Side-chain changes in a minibinder against a DUF523 domain-containing protein

The target is a DUF523 domain-containing protein from Bacillota.

Target sequence: MILVSSCLAGIECRYNGSHAASQKIRRLIEENKAVMACPELLGGFTTPREPAEIIGGTGEDVLSGKAKIITASGEDVTGLYVEGAAKTLAYAEEIQASAVILKENSPSCGSSFIYNGDFSGQKIAGNGVTSALLKQAGYRVISEHQLDDII

Starting binder sequence: DEEEKKRRERRRELMKKLIEKLREKLKKEIAEEYPDLDEDEKDDLYFYKLVYYANFEIQVYLAIRRIKDPEKAIEVLELMLEIV

Structure prediction before any mutation:
């Protein structure tokens, strides 16, 4: 069973040029080969929500207490993201996930790149909080750009 | 141990059945409430709503895991299957 972030099956992914990836993800879900999770909803966010970025490092630095996740309006949402990551890990364990597919560039789900904390659209190499926690637990975490590695 | 492994497998099976029933119900409700949507629009609406269903299902599952008596956890899931 593959765990996928819910945004990869959603309308936003369809309109931002990831349509082929969204269709592959939806097919996996319909065939009972994948289940959805949204780490942000699990952490207690509602929709719509403000953009947020990691400030002071990467997801690993958030988990160790060295960095924070701040919204565009300046609200500290670190605790919500960490709780969502923990719930996502607990669910991955329960479903015995064979792989995890997370949305790239997210402060939660980025697996190669995240935004740099300036709210400028600039990216750095690094993991989001959920991606970092899952990789530390030994899960294979990829993005929508690497779907062909799993098919 | 072996008995705990069997109880985890049973809980997972019941959760799988619950998810399947909710997906069927959601598709049926969309078809009945929105007959004028085309298939792409229905599919988008399905996955939009499914995001919230999945979040609810995970929260239920994590809450059920916290029930100390594993037989009671299974009974709660069986009851949920009857009412959805």
């Amino acid at each position: 069973m593959i765990l996928v972030s819910s945004c990869l099956a959603g309308i936003e992914c369809r309109y931002n040029g990831s349509h082929a990836a969204s269709q592959k993800i939806r097919r996996l879900i319909e065939e009972n080969k994948a289940v959805m999770a949204c780490p942000e909803l699990l952490g207690g966010f509602t929709t719509p929500r403000e953009p947020a970025e990691i400030i002071g490092g990467t997801g690993e630095d958030v988990l160790s207490g060295k960095a924070k996740i701040i919204t565009a309006s300046g609200e500290d949402v670190t605790g919500l993201y960490v709780e969502g990551a923990a719930k996502t890990l607990a669910y991955a364990e329960e479903i015995q996930a064979s792989a995890v597919i997370l949305k790239e560039n997210s402060p939660s789900c980025g697996s190669s790149f995240i935004y740099n904390g300036d709210f400028s659209g600039q990216k750095i190499a690094g993991n989001g909080v959920t991606s970092a926690l899952l990789k530390q637990a030994g899960y294979r975490v990829i993005s929508e750009h690497q779907l062909d590695d799993i098919i | 141990d072996e008995e705990e492994k069997k109880r985890r497998e049973r809980r997972r099976e019941l959760m799988k059945k619950l998810i399947e029933k909710l997906r069927e119900k959601l598709k049926k409700e969309i078809a009945e409430e929105y007959p004028d949507l085309d298939e792409d629009e229905k599919d988008d609406l399905y996955f939009y709503k499914l995001v919230y269903y999945a979040n609810f299902e995970i929260q239920v599952y994590l809450a059920i895991r916290r029930i100390k008596d594993p037989e009671k956890a299974i009974e709660v899931l069986e009851l949920m299957l009857e009412i959805v």

All structures and effects described here come from computation, and none has been measured by experiment.

The first variant, F47V/L50P, alters the binder's second helix, where Phe47 lies against target Ala9, Arg26, Ile29 and Glu30, and Leu50 against target Met36. Its predicted affinity is far lower than that of the starting design, which remains the incumbent. No reliable complex emerges. Valine probably fills too little of the space left by the ring, and proline may distort the helix.

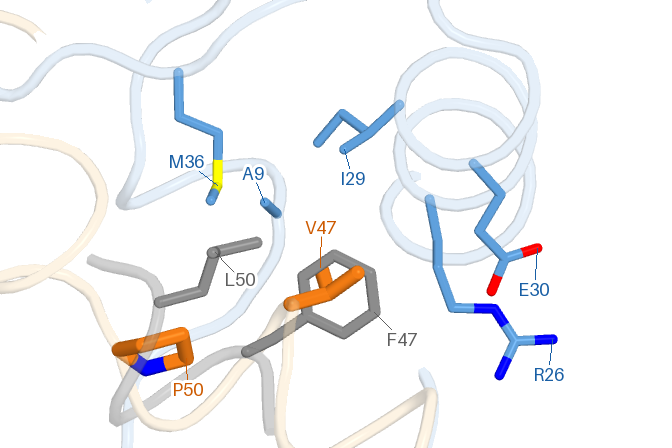
F47V/L50P beside target Ala9, Arg26, Ile29, Glu30 and Met36, with old side chains in gray, new ones in orange and target residues in blue. The close-ups each come from a single predicted structure, whose polar contacts are dashed; the description keeps to bonds found in a majority of the models.

F47M/Q59F replaces the same ring along with Gln59, which touches target Leu42 and hydrogen-bonds to target Lys87. Set against the incumbent, this variant is a far weaker binder in the prediction, again without a dependable placement. Flexible methionine may be a poor substitute for a flat ring, although the lost polar partner for Lys87 could also contribute.

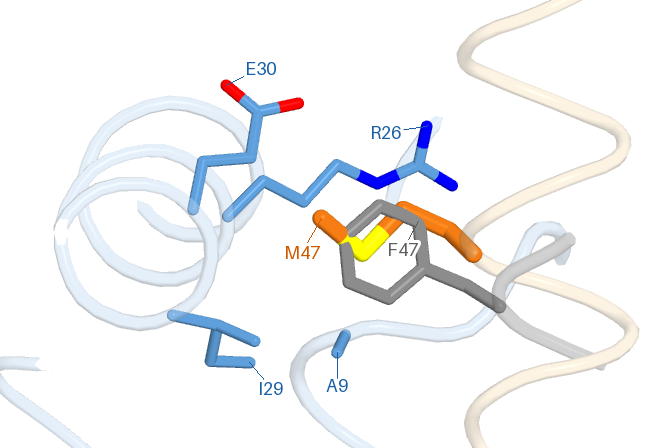
F47M with target Ala9, Arg26, Ile29 and Glu30.

A54R/L62R puts arginines in place of Ala54, which rests on target Met36, and Leu62, which rests on target Lys87. Modelled binding is diminished. Arg54 finds no lasting partner, Arg62 lies against target Leu42, and binder Tyr52 and Asn55 lose their contacts with target Leu41. Long, charged side chains seem ill suited to this largely nonpolar stretch.

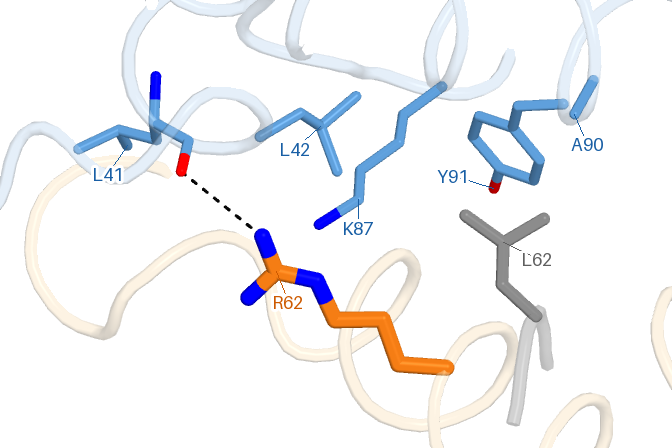
L62R with target Leu41, Leu42, Lys87, Ala90 and Tyr91.

D43E/Q59E lengthens Asp43, which forms a salt bridge with target Arg26 near the like-charged target Glu30, and gives a charge to Gln59, the partner of target Lys87. The pair is predicted to help binding, and the variant becomes the incumbent. Glu43 reaches both Arg26 and Arg27 of the target, while Glu59 turns the hydrogen bond to Lys87 into a salt bridge. Better charge pairing is a plausible cause, though the two contributions cannot be separated.

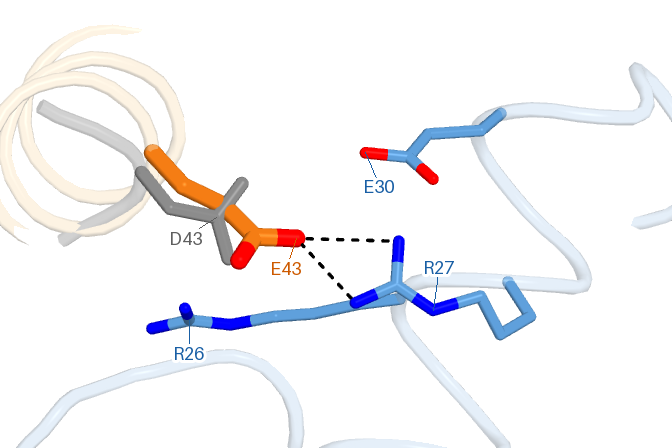
D43E with target Arg26, Arg27 and Glu30.

E43Q/D44A neutralizes that Glu43 and its neighbor Asp44, which touches target Ile11 and pairs with target Arg14 and Arg26. According to the prediction, the binder becomes far worse at holding the target, and no credible complex forms. The likely reason is that a cluster of target arginines loses two countercharges at once.

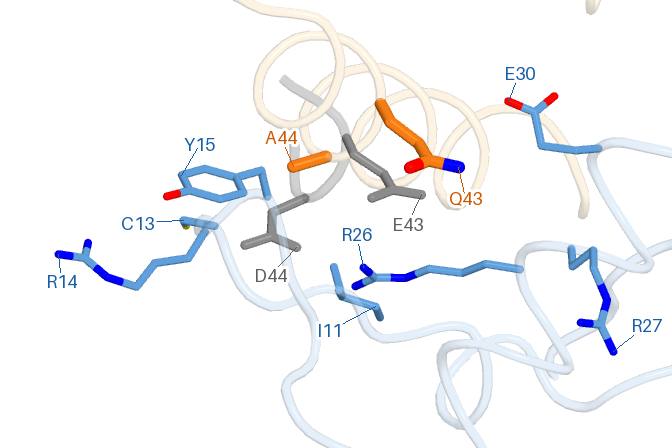
E43Q/D44A with target Ile11, Arg14, Arg26, Arg27 and Glu30.

I19M/E43D/F47E/N55E changes Ile19 in the first helix, which grazes target Tyr91, together with Glu43, Phe47 and Asn55, the last of which touches target Leu41 and bonds to the backbone of target Leu42. With these in place, the target is predicted to be engaged far worse than by the incumbent. Glu47 pairs with target Arg14 instead of filling the ring's site, Met19 and Asp43 make no stable contact, and Glu55 keeps only Leu41. Binder Leu50 and Val51 also leave target Met36, suggesting that a new salt bridge cannot replace the nonpolar packing.

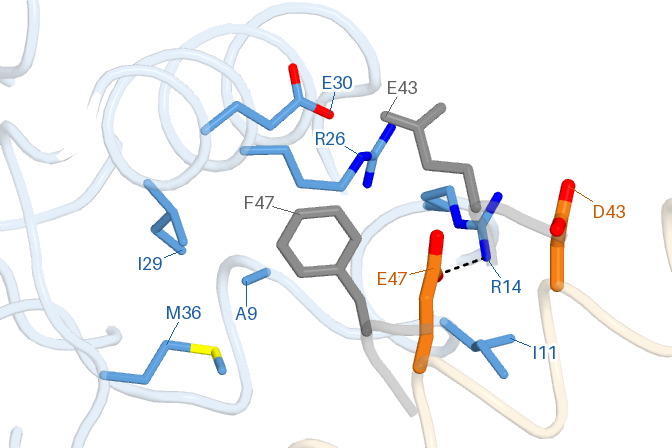
E43D/F47E with target Ala9, Ile11, Arg14, Arg26, Ile29, Glu30 and Met36.

E20K/D40E/N55Q/Y61A replaces Glu20 and Asp40, neither in steady contact, as well as Asn55 and Tyr61, which lies on target Tyr91 and Glu94 and hydrogen-bonds to the latter. The computed affinity is higher than the incumbent's, and all four changes are carried forward. Glu40 gains a salt bridge with target Arg14, while Gln55 bonds to the backbone of target Leu41 and touches both Leu41 and Leu42. Ala61 still meets Tyr91, and Lys20 has no partner. The longer reach at 40 and 55 may explain the gain, but no change is isolated.

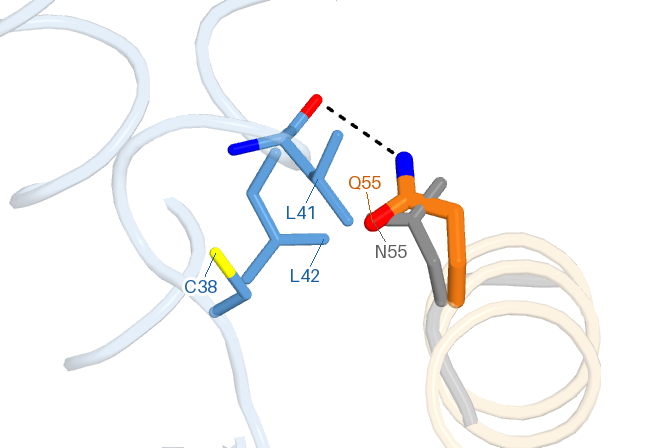
N55Q with target Cys38, Leu41 and Leu42.

E43S/Y46F/K49I/Q55D alters Glu43, paired with target Arg26, and the new Gln55, along with Tyr46 and Lys49, which have no persistent target contact. Against the incumbent, this is a far weaker binder in the model. Ser43 only brushes the target, Phe46 and Ile49 remain unengaged, and Asp55 keeps Leu41 but loses the backbone bond and Leu42. A short, charged side chain may sit poorly beside these target leucines.

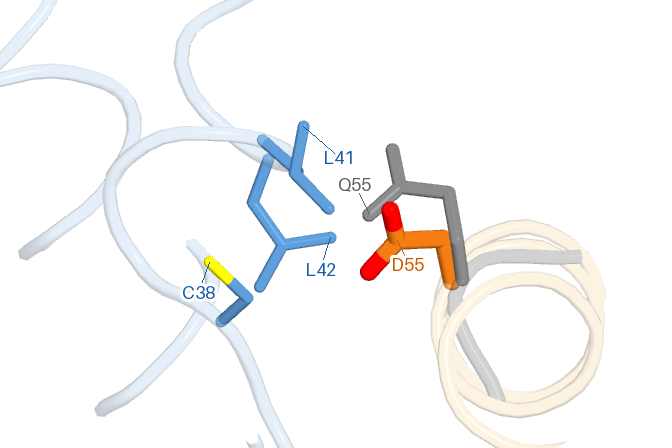
Q55D with target Cys38, Leu41 and Leu42.

Y52F/E59M removes the hydroxyl through which Tyr52 bonds to target Thr47 and the charge through which Glu59 pairs with target Lys87. Predicted binding is essentially preserved, and the incumbent stays. Neither new residue holds a contact, but binder Arg23 gains hydrogen bonds to target Ile29, Asn32 and Ala34. The two lost interactions appear dispensable, or else are offset by these.

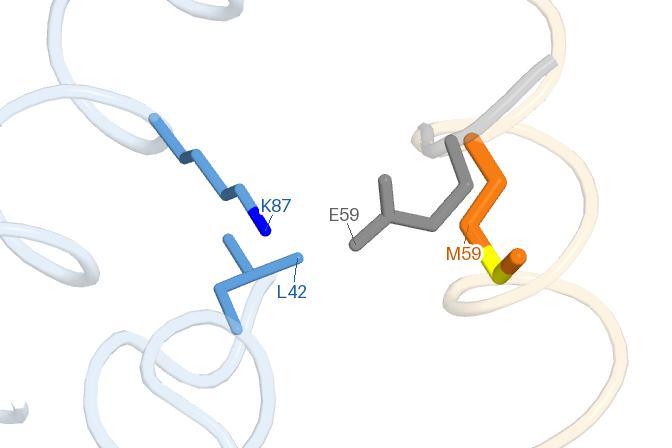
E59M with target Leu42 and Lys87.

E40S/Y52K replaces Glu40, the partner of target Arg14, and again Tyr52 at target Thr47. The combination is predicted to hurt binding. Ser40 scarcely reaches Arg14, Lys52 is unpaired, and binder Glu43 loses its bridge to target Arg26. Since the Thr47 bond was just given up without evident cost, the weakened arginine pairing is the likelier cause, though the added lysine may contribute.

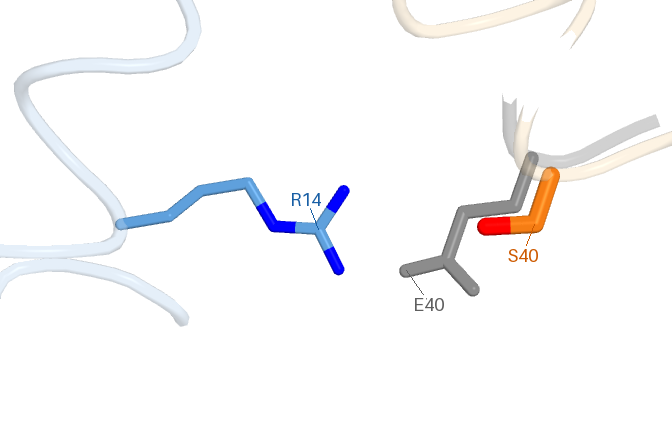
E40S with target Arg14.

K16L/A73G changes Lys16 in the first helix and Ala73 in the third, neither of which steadily touches the target. According to the prediction, it makes the binder far better at holding the target, and it becomes the incumbent. Leu16 packs against target Met1, binder Glu9 bonds to target Gln96, and binder Arg12 shifts onto target Ile95. Gly73 makes no contact. A nonpolar side chain at 16 plausibly seats the first helix, although an indirect effect of the glycine cannot be excluded.

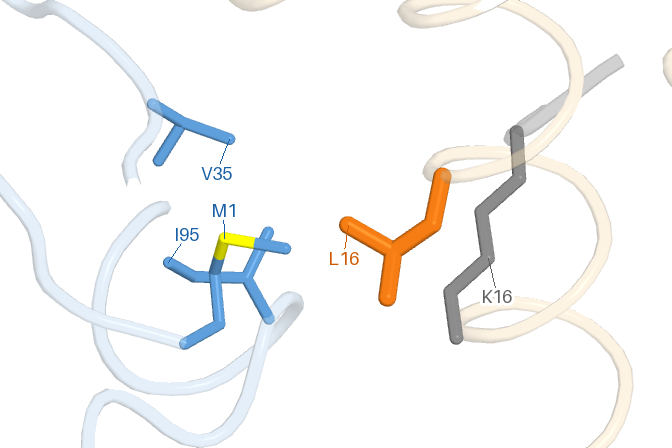
K16L with target Met1, Val35 and Ile95.

R11K/E43V replaces Arg11, paired with target Glu94, and Glu43, paired with target Arg26 but close to target Glu30. With both in place, the modelled target is engaged about as well as by the incumbent, which is retained. Lys11 loses its partner and Val43 only skims Arg26. These salt bridges seem to add little, perhaps because at 43 the attraction is partly cancelled by repulsion from Glu30.

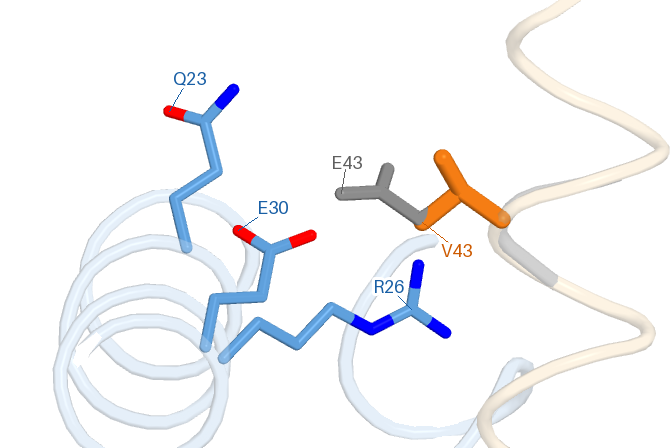
E43V with target Gln23, Arg26 and Glu30.

L16K/R23K reverts Leu16, on target Met1, and replaces Arg23, which in the incumbent bonds to target Asn32 and the backbones of target Ile29 and Ala34. The expected affinity is far lower. Lys16 loses Met1, and Lys23 keeps the bonds to Ile29 and Asn32 but not Ala34. This supports a role for Leu16, though lysine's smaller capacity for hydrogen bonding at 23 may share the responsibility.

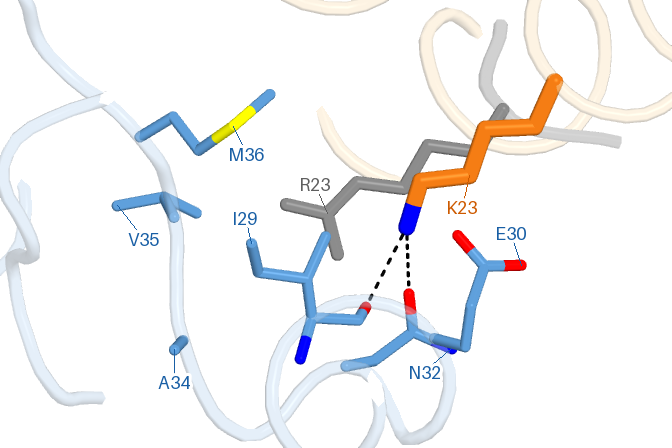
R23K with target Ile29, Glu30, Asn32, Ala34, Val35 and Met36.

E9Q/A54R changes Glu9, bonded to target Gln96, and Ala54, against target Met36. Set beside the incumbent, the variant is a far weaker predicted binder. Gln9 loses its contact. Arg54 now bonds to target Tyr91 and the Met36 backbone, yet binder Leu16 leaves target Met1 and binder Arg12 leaves target Ile95. Both variants carrying Arg54 lose contacts elsewhere, suggesting that its bulk disturbs the fit.

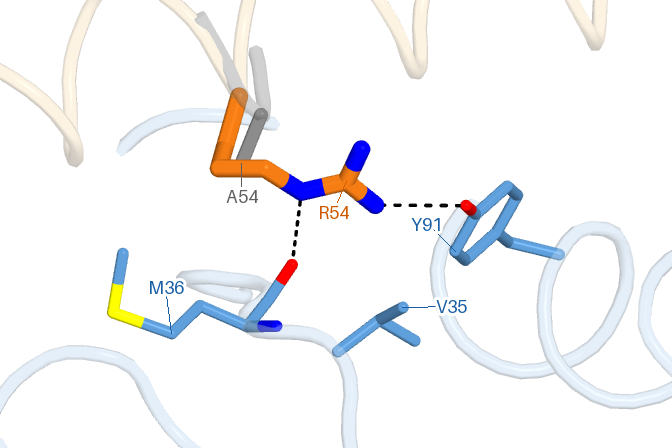
A54R with target Val35, Met36 and Tyr91.

Y52P/Q55M replaces Tyr52, by now without a steady contact, and Gln55, which touches target Leu41 and bonds to its backbone. Computed binding is roughly preserved, and the changes are not kept. Pro52 makes no contact, while Met55 packs against target Leu41 and Leu42, apparently making up for the hydrogen bond. The contacts do not explain why a proline is tolerated within this helix.

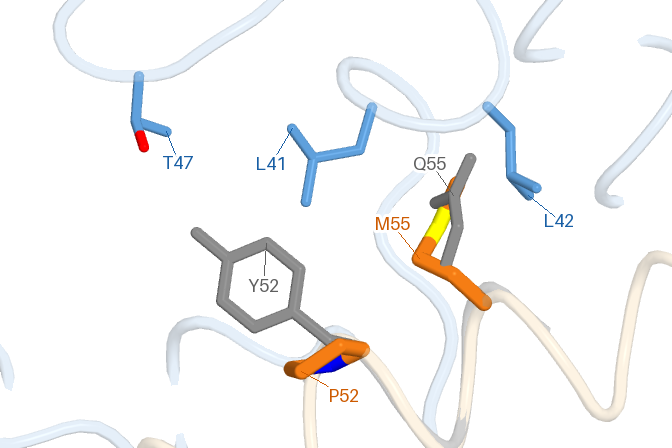
Y52P/Q55M with target Leu41, Leu42 and Thr47.

E43S/L79E changes Glu43 at target Arg26 and Leu79, a third-helix residue with no regular target contact. The pair seems to matter little for predicted binding, and the incumbent stands. Ser43 hydrogen-bonds to Arg26, and Glu79 stays unengaged. Serine's adequacy here suggests that the earlier loss with E43S/Y46F/K49I/Q55D owed more to the other changes.

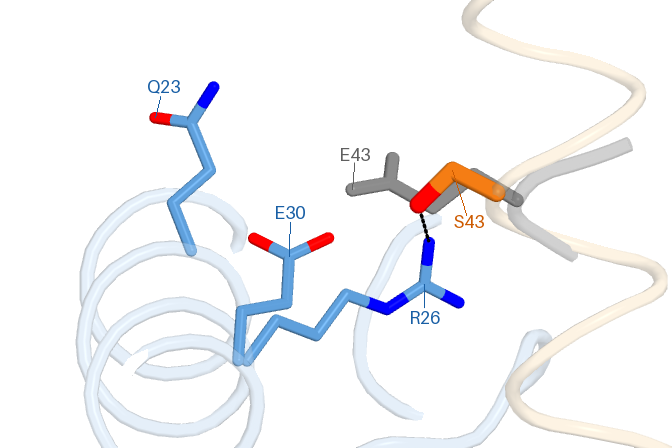
E43S with target Gln23, Arg26 and Glu30.

R23I/L62Y replaces Arg23, with its bonds to target Ile29, Asn32 and Ala34, and Leu62, which lies on target Lys87 and Ala90. According to the prediction, the binder becomes worse at holding the target. Tyr62 retains both contacts, whereas Ile23 has none, and binder Lys20 and Lys27 lose target Asn32 and Glu30, respectively. The probable cause is that isoleucine's side chain cannot donate hydrogen bonds.

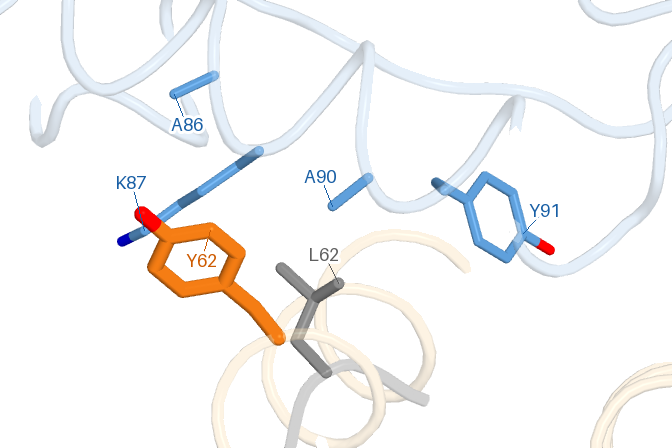
L62Y with target Ala86, Lys87, Ala90 and Tyr91.

The best design overall is therefore the incumbent established by K16L/A73G. It carries K16L/E20K/D40E/D43E/N55Q/Q59E/Y61A/A73G and is predicted to bind far better than the starting design, through a confidently modelled interface.

Final binder sequence: DEEEKKRRERRRELMLKLIKKLREKLKKEIAEEYPDLDEEEKEDLYFYKLVYYAQFEIEVALAIRRIKDPEKGIEVLELMLEIV

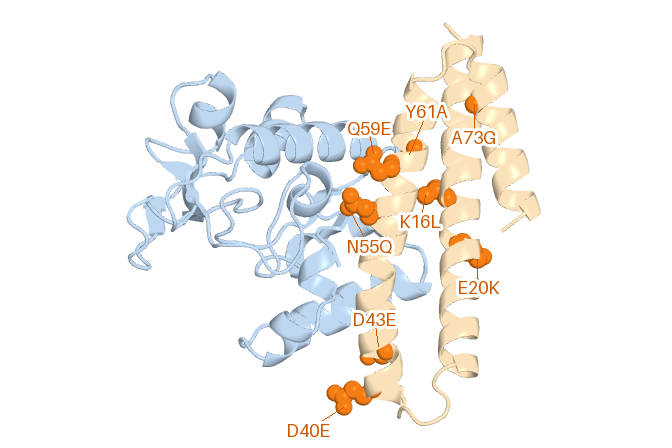
The final complex, with the target in pale blue, the binder in pale orange and the side chains that differ from the start as orange spheres.

The predictions favor a binder whose second helix presents a nonpolar face, with the Phe47 ring against target Ala9, Arg26 and Ile29, Leu50, Val51 and a small Ala54 on target Met36, and Ile58 and Leu62 continuing toward target Tyr91 and Ala90. A long, uncharged glutamine or methionine at 55 suits target Leu41 and Leu42, and acidic residues at 40 and 44 suit target Arg14 and Arg26. On the first helix, they favor leucine at 16 against target Met1 and arginine at 23 to bond with the target backbone. Binder positions 11, 43, 52 and 59 appear more permissive. Because the changes came in groups, these assignments are inferences, but the predictions disfavor replacing Phe47, neutralizing 43 and 44 together, restoring lysine at 16, and introducing charge at 54 or 55.